Side-chain changes in a nanobody against a bacterial GIY-YIG domain-containing protein

The target was a bacterial GIY-YIG domain-containing protein, or possibly one domain of it.

Target sequence: MIFLNNMNNFSWYVYIITNHTNSVLYTGITNDLERRIEEHTKGIIKSSFSKKYKLYKLIWMEEFNSPTEAIEVEKKIKGWKREKKISLIKTINPNFNNLFMSS

Starting nanobody, numbered sequentially along the chain: QWQLVESGGGLVQAGGSLRLSCTASGFRVRFRKMGWYRQTAGNEREWVAFITVLGRTNYADSVKGRFTISRDNAKNTVYLQMNSLKPEDTAVYYCAAKRSGTRGLSWGQGTPVTVSS

Predicted starting complex, target first:
């Protein structure tokens, strides 16, 4: 069995973006968070839902070592009611700051 | 293209301290998992520490409590503060950046650290 060190695995991200009023939430998955958020911000993402509602502001994210785990979490969060998504977001971002722009 | 340049290595007495720096160009350290590895002759590179996009830190057991990884996003620089150095910490230290969509890492040229007894 090959012993993997802590950085030699895949990095997958589940994320939540919103509009400027925080009224519409979108859950997504990617292996390149920087590129994906830039695509949302520039409006060149293929998803008609995020385009229609001008979703761009990254308000929650989590990193996973495996695409399988990330997919399961994404599906789980997508099925949650808004209140539960808001509770999750507040665990790391109670003020709904744009995490892509924060230092 | 991505470049990583380490500095701050040198010769230090056991029990001493050093601070390593890794300045990146071609990408933003803010958006990458960043880490430090070290290597002695004839051995594979050994993971030392990483810092995640959210700022979470992790350390190899051999350095916990003695080494601290940090990041200055404005300077596009990652640091390794090494305290209470031991002769077994002698190695070439490499900065590493996680590449998107692969298991792969991008590496700097390394900075040698020698801890004398």
């Amino acid at each position: 069995m090959i012993f993997l060190n802590n950085m030699n695995n895949f990095s997958w991200y589940v994320y939540i973006i919103t509009n400027h009023t925080n009224s519409v939430l979108y859950t997504g998955i990617t292996n390149d968070l920087e590129r994906r958020i830039e695509e949302h911000t520039k409006g060149i993402i293929k998803s008609s839902f995020s385009k229609k509602y001008k979703l761009y502001k990254l308000i929650w994210m989590e990193e996973f070592n495996s695409p399988t785990e990330a997919i399961e979490v994404e599906k789980k969060i997508k099925g949650w009611k808004r209140e539960k998504k808001i509770s999750l977001i507040k665990t790391i971002n109670p003020n709904f700051n744009n995490l892509f722009m924060s230092s | 293209q991505w470049q990583l340049v380490e500095s701050g290595g040198g010769l230090v007495q056991a029990g001493g301290s050093l601070r390593l720096s890794c300045t990146a160009s071609g990408f933003r350290v803010r958006f990458r998992k960043m880490g430090w590895y070290r290597q002695t002759a004839g051995n594979e590179r050994e993971w030392v520490a990483f810092i995640t996009v959210l700022g979470r830190t992790n350390y190899a057991d051999s350095v916990k409590g003695r080494f601290t990884i940090s990041r200055d996003n404005a300077k596009n620089t990652v640091y390794l503060q090494m305290n209470s150095l031991k002769p077994e910490d002698t190695a070439v230290y490499y900065c590493a950046a996680k590449r998107s969509g692969t298991r792969g890492l991008s590496w700097g040229q390394g900075t040698p650290v020698t801890v004398s007894s």

All structures and binding outcomes here were predicted by a computer model that scored the interface, and none was measured.

The first mutant, Ala96Phe in CDR3, was predicted to be severely damaging. Ala96 had only grazed the target's Met7, and with phenylalanine there the model could not place the nanobody with confidence. The ring probably needed more room than the site offered. The starting design remained the reference, the best design so far and the basis for each new mutant.

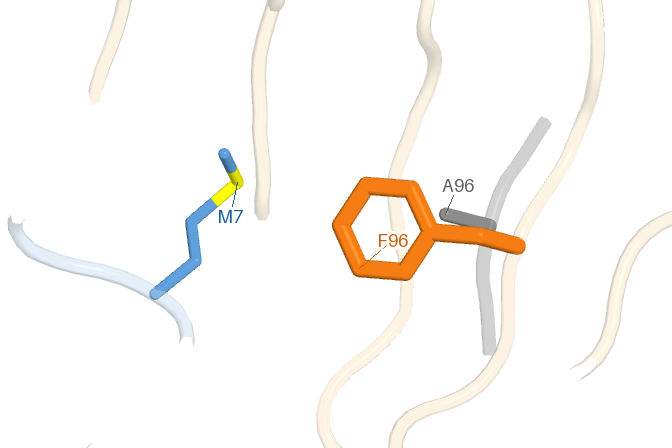
Ala96Phe beside target Met7, with the old side chain in gray, the new one in orange and the target in blue. These views use one predicted model apiece and draw its polar contacts as dashes; the text counts only contacts that most of the models share.

Ser100Pro, also in CDR3, was predicted to strengthen binding and became the reference. Serine had both hydrogen-bonded to the target's Asp32 and rested against it. Proline kept only the packing, and the nanobody's Arg32 also lost its salt bridge to that aspartate. These losses did not explain a gain, although proline may have stiffened the loop in a suitable shape.

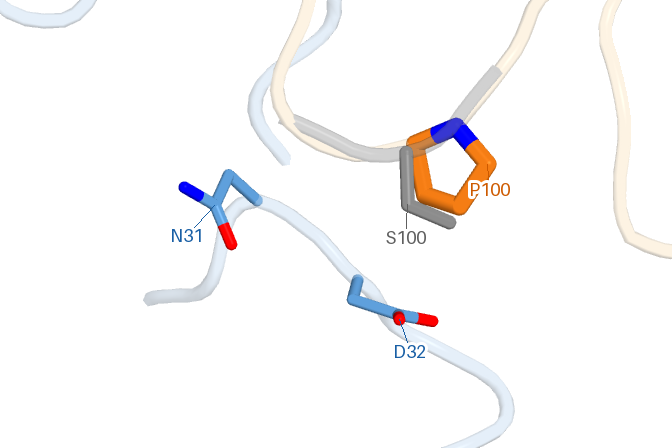
Ser100Pro with target Asn31 and Asp32.

With Lys98Phe + Pro100Ser in CDR3, predicted affinity was far lower. Lys98 had donated hydrogen bonds to the target backbone at Met7 and Asn9, which a phenyl ring cannot do, and the mutant had no reliable binding geometry. Because serine at position 100 had supported a defined interface in the starting design, replacing the lysine was the likely cause of the collapse.

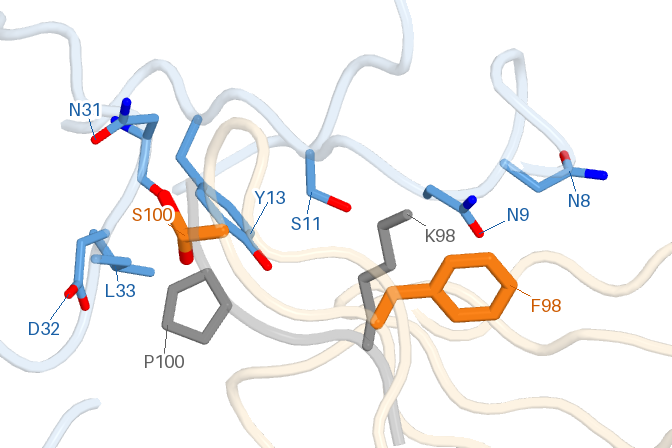
Lys98Phe + Pro100Ser among target Asn8, Asn9, Ser11, Tyr13, Asn31, Asp32 and Leu33.

The CDR2 pair Leu54Gln + Arg56Asn was predicted to be tolerated, without a gain, and was not kept. Leu54 had lain against the target's Met61 and Glu62, whereas glutamine hydrogen-bonded to the Met61 backbone and to Glu62. Asn56 gave up arginine's salt bridge to the same glutamate and found no lasting partner. A gain at one position may have offset a loss at the other.

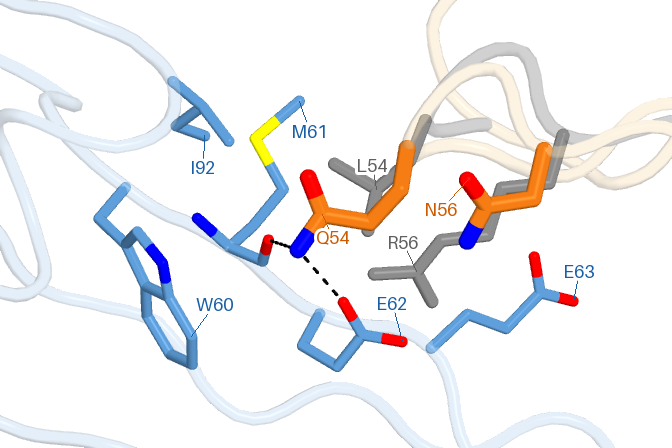
Leu54Gln + Arg56Asn near target Trp60, Met61, Glu62, Glu63 and Ile92.

Leu54Asn was superior by the score and was carried forward. Like glutamine, asparagine bonded to the target strand at the Met61 backbone and at Glu62, but this time the nanobody retained Arg56. Its Lys33 also gained contacts with target Glu63 and Asn65, and its Arg28 with target Glu34. An amide apparently suited the available backbone and acidic side chain better than leucine, whose side chain cannot form hydrogen bonds.

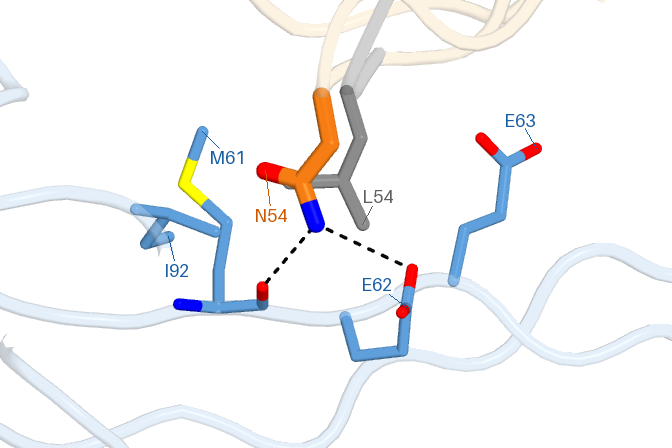
Leu54Asn with target Met61, Glu62, Glu63 and Ile92.

In CDR1, Arg28Trp left predicted affinity about the same, and arginine stayed. Arg28 had packed against the target's Glu34 and Phe100, forming a salt bridge with the first and a hydrogen bond to the backbone of the second. Trp28 covered both residues and bonded to Glu34 through its own backbone, suggesting that a positive charge was dispensable here.

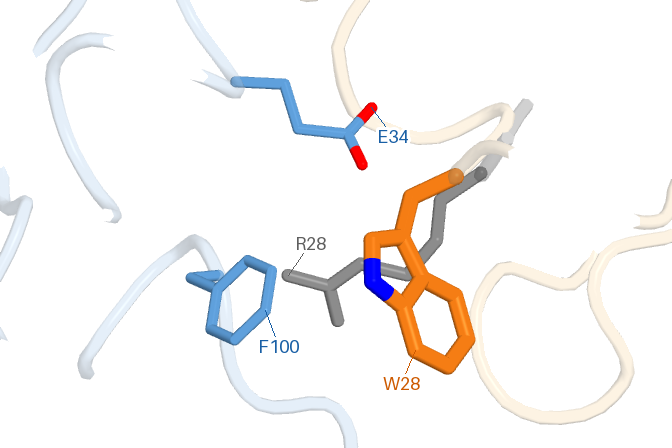
Arg28Trp beside target Glu34 and Phe100.

At the same position, Arg28Pro was predicted to weaken binding. Proline still touched the target's Glu34 but made none of arginine's polar bonds and no longer reached target Phe100. The nanobody's Arg32, Lys33 and Val53 lost polar contacts too, though some new contacts formed elsewhere. Proline's short reach and constrained backbone may both have altered how CDR1 sat.

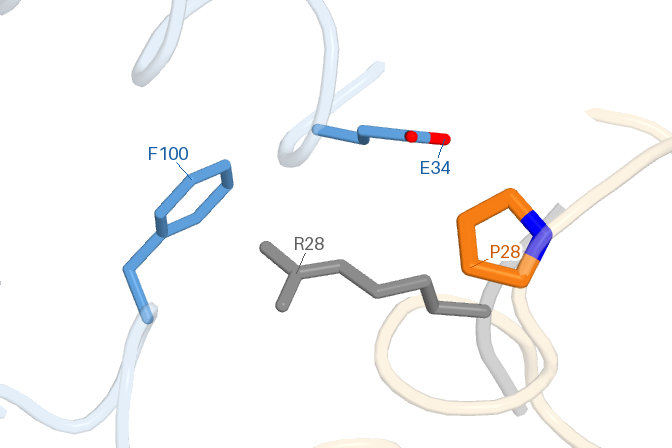
Arg28Pro beside target Glu34 and Phe100.

Gly35Trp, at the end of CDR1, was expected to hurt badly. Glycine had been in marginal contact with the target's Met7. Tryptophan made no consistent contact of its own, and the nanobody shifted, separating its Arg28 from target Phe100 and breaking the salt bridge from its Arg32 to target Glu34. As at position 96, a large ring near Met7 seemed not to fit.

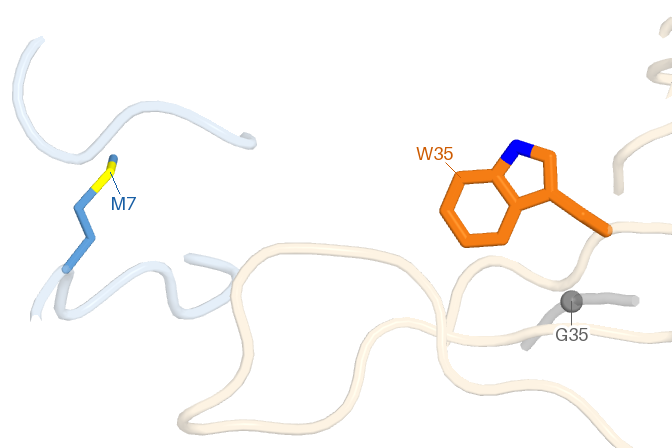
Gly35Trp near target Met7.

Arg32His + Gly101Gln, spanning CDR1 and CDR3, was predicted to be advantageous, and both changes entered the reference. His32 met the target's Glu34 with a hydrogen bond where arginine had used a salt bridge. Gly101 had only brushed the target, whereas glutamine packed against its Asn31 and Asp32 and hydrogen-bonded to Asn31, including backbone to backbone. The fuller CDR3 contact was a plausible source of the gain, but neither change was tested alone.

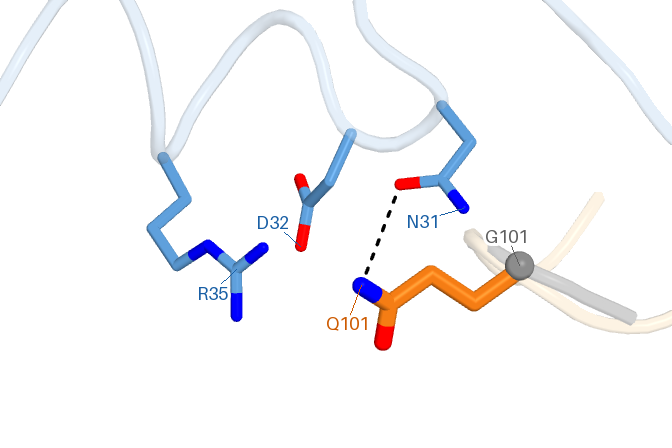
Gly101Gln with target Asn31, Asp32 and Arg35.

Arg30Gly in CDR1 was neutral by the score and was not adopted. Arginine had made only glancing contact with the target's Met61 and Leu99, and glycine remained just within reach of Met61. The side chain seemed to contribute little, and the accompanying loss of the bond from nanobody Asn54 to the Met61 backbone carried no evident cost.

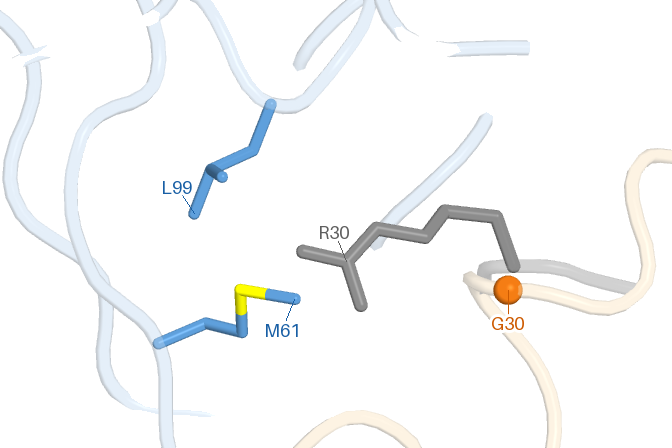
Arg30Gly near target Met61 and Leu99.

Predicted binding was essentially unchanged by Asn58Lys in CDR2, so the reference stood. Neither residue held a persistent contact with the target, and the added positive charge presumably had no partner close enough to matter.

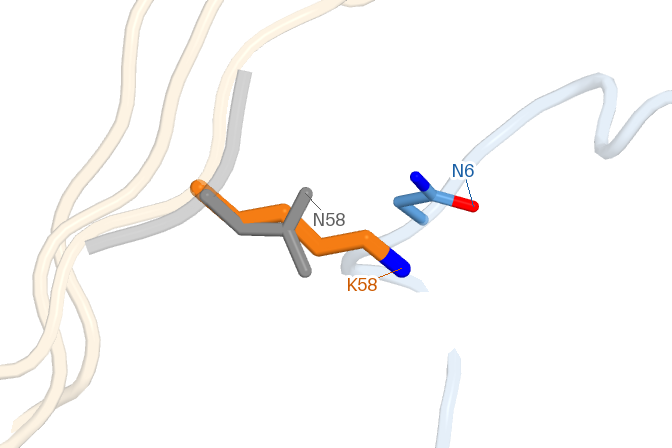
Asn58Lys with target Asn6.

Pro100Ser + Gln101Gly, which restored the original CDR3, was inferior by the score. Serine recovered its hydrogen bond to the target's Asp32. Glycine kept the backbone pairing with target Asn31 but lost glutamine's further bonding and its packing against Asn31 and Asp32. The result supported keeping Pro100 and Gln101 as a pair, and showed that a regained hydrogen bond need not mean a better design.

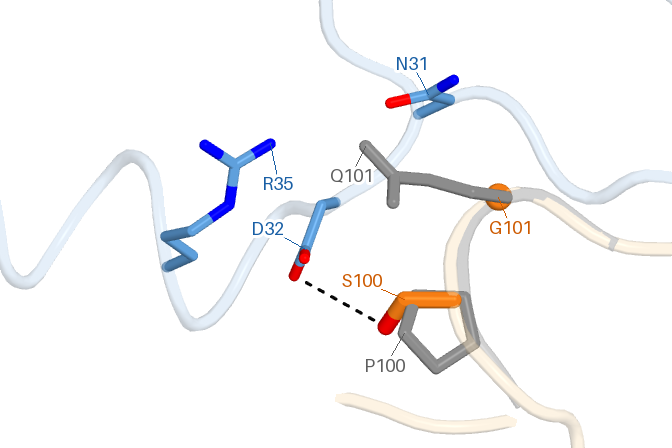
Pro100Ser + Gln101Gly beside target Asn31, Asp32 and Arg35.

Further along CDR3, Gly104Asp was expected neither to help nor to hurt, and was set aside. Glycine had skimmed the target's Asn8, and aspartate formed no stable contact. The position probably lay far enough toward the rim for a charge to remain in solvent.

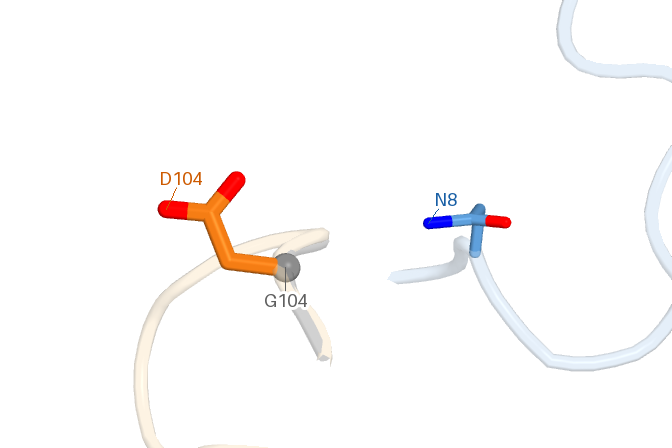
Gly104Asp near target Asn8.

Phe27Lys in CDR1 made no real difference to predicted affinity and was not retained. Both side chains lay only at the fringe of the target's Glu34. Despite its opposite charge, lysine formed no salt bridge with the glutamate, so mere proximity was apparently not enough.

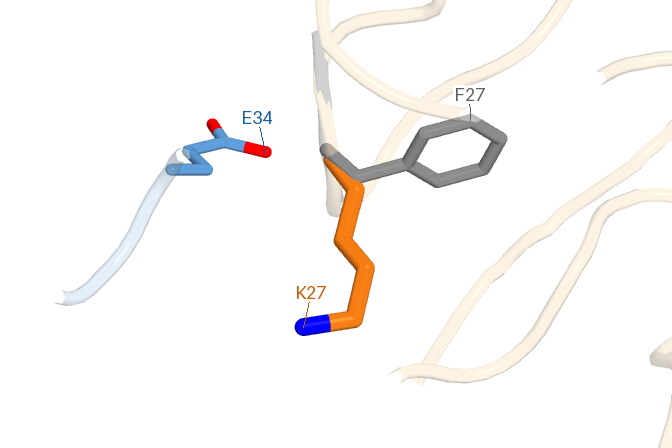
Phe27Lys near target Glu34.

Leu105Asp in CDR3 lowered predicted affinity. Leucine had rested on the target's Met7 and Asn8, whereas aspartate left both and met target Phe3. The nanobody's Tyr37 and Trp107 also picked up Phe3, while its Phe50 lost Met7. A carboxylate is a poor companion for methionine, and the new contacts apparently did not make up for the disturbed hydrophobic packing.

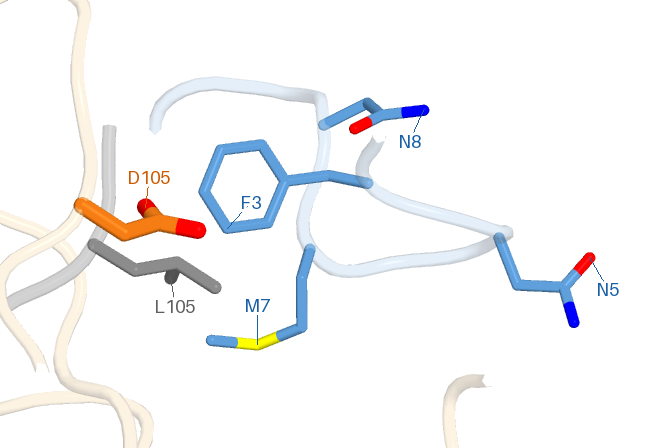
Leu105Asp among target Phe3, Asn5, Met7 and Asn8.

Arg28Asp + Val53Leu, in CDR1 and CDR2, was predicted to be damaging. Asp28 kept a backbone hydrogen bond to the target's Glu34 but brought a negative charge close to it and lost contact with target Phe100. Leu53 still lay against target Tyr13 and Met61, yet lacked valine's packing and backbone bond to Glu63. The nanobody's Lys33 also lost contacts with target Glu63 and Asn65. Charge repulsion and a poorer fit against the strand were both plausible causes, and this mutant could not separate them.

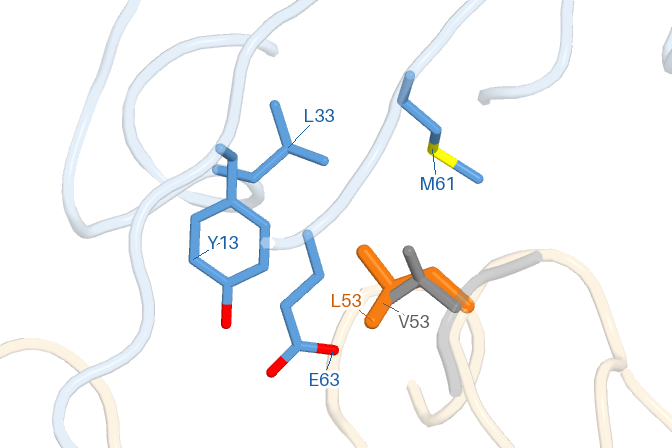
Val53Leu with target Tyr13, Leu33, Met61 and Glu63.

Met34Val + Leu105Tyr, in CDR1 and CDR3, was expected to hurt. Valine lost methionine's faint contact with the target's Met7, and tyrosine kept leucine's contact with Met7 but not with target Asn8. The nanobody's framework Trp47 exchanged target Asn6 for Phe3 and Leu4, and its Val53 parted from target Glu63. Either change could have disturbed the fit around the target's N-terminal segment.

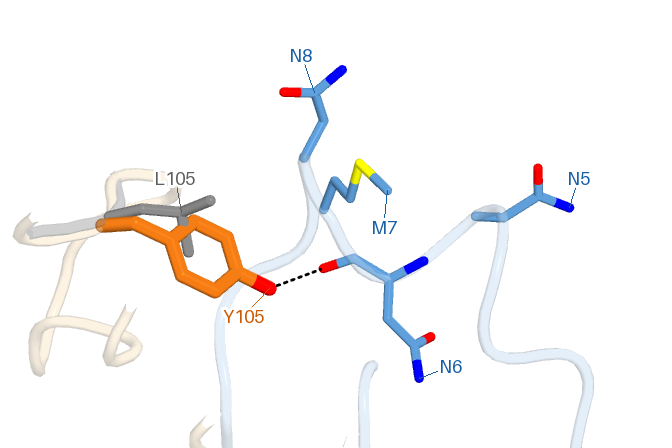
Leu105Tyr with target Asn5, Asn6, Met7 and Asn8.

Gly104His in CDR3 was level with the reference by the score, and glycine stayed. Histidine, like glycine, only just reached the target's Asn8, and the nanobody's Gln101 lost its backbone pairing with target Asn31 without an evident penalty. Together with the aspartate mutant, this suggested a permissive position.

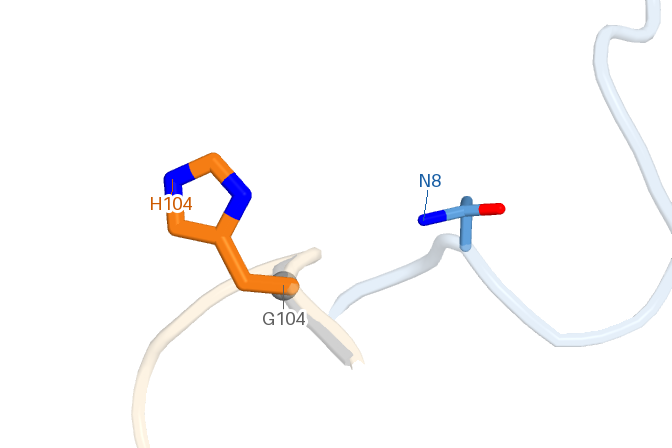
Gly104His near target Asn8.

Arg30Tyr in CDR1 was predicted to be tolerated but brought no advantage, and was not kept. Tyrosine settled against the target's Met61 and Leu99, which arginine had only grazed, while the nanobody's Arg28 lost its packing against target Phe100. Since glycine, arginine and tyrosine all fared alike, position 30 seemed to have little influence.

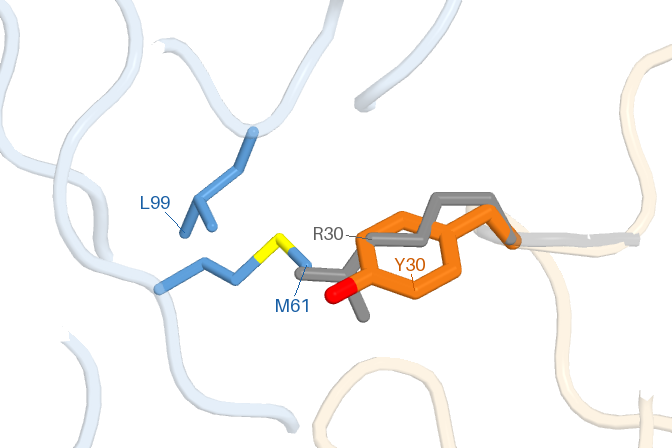
Arg30Tyr beside target Met61 and Leu99.

The best design overall carried Arg32His + Leu54Asn + Ser100Pro + Gly101Gln. It was far superior to the starting nanobody by the score, and its interface was predicted with confidence.

Final nanobody: QWQLVESGGGLVQAGGSLRLSCTASGFRVRFHKMGWYRQTAGNEREWVAFITVNGRTNYADSVKGRFTISRDNAKNTVYLQMNSLKPEDTAVYYCAAKRPQTRGLSWGQGTPVTVSS

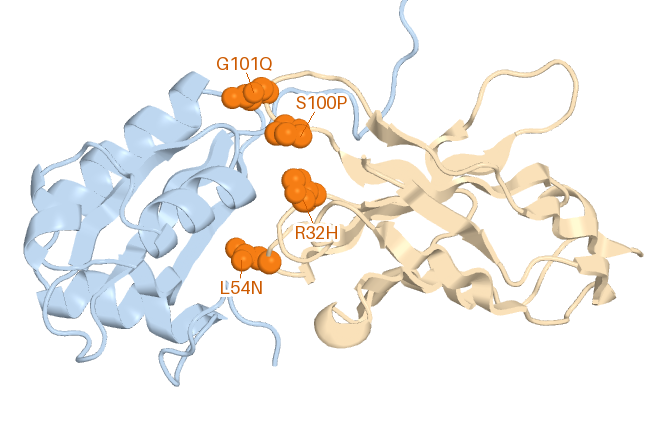
The final complex, with the target in pale blue, the nanobody in pale orange and the side chains that differ from the start as orange spheres.

The predictions favored a binder that held the target's N-terminal loop, especially Met7, against the aromatic and aliphatic side chains of Tyr37, Trp47, Phe50 and Leu105, with Lys98 bonding to the loop's backbone and Arg103 lying alongside. Against the target strand from Met61 to Glu63, the preferred arrangement was a compact Val53 and an amide at position 54, with Lys33 and Arg56 pairing with the glutamates. At target Asn31 and Asp32, the model preferred Pro100 and Gln101 to serine and glycine. Near target Glu34 and Phe100, it favored a large side chain at position 28, either arginine or tryptophan, in a loop where Phe31 supplied packing and His32 a hydrogen bond. Several of these residues, including Phe31, Lys33, Arg103 and the three aromatics around Met7, were never varied, so their roles rested on modelled contacts alone.

The predictions disfavored large rings at nanobody positions 35 and 96 and probably 98, proline at 28 and aspartate at 105. Aspartate at 28, valine at 34, leucine at 53 and tyrosine at 105 were also suspect, though each was tried only as part of a pair. Positions 27, 30, 58 and 104 accepted the changes tried without any predicted gain.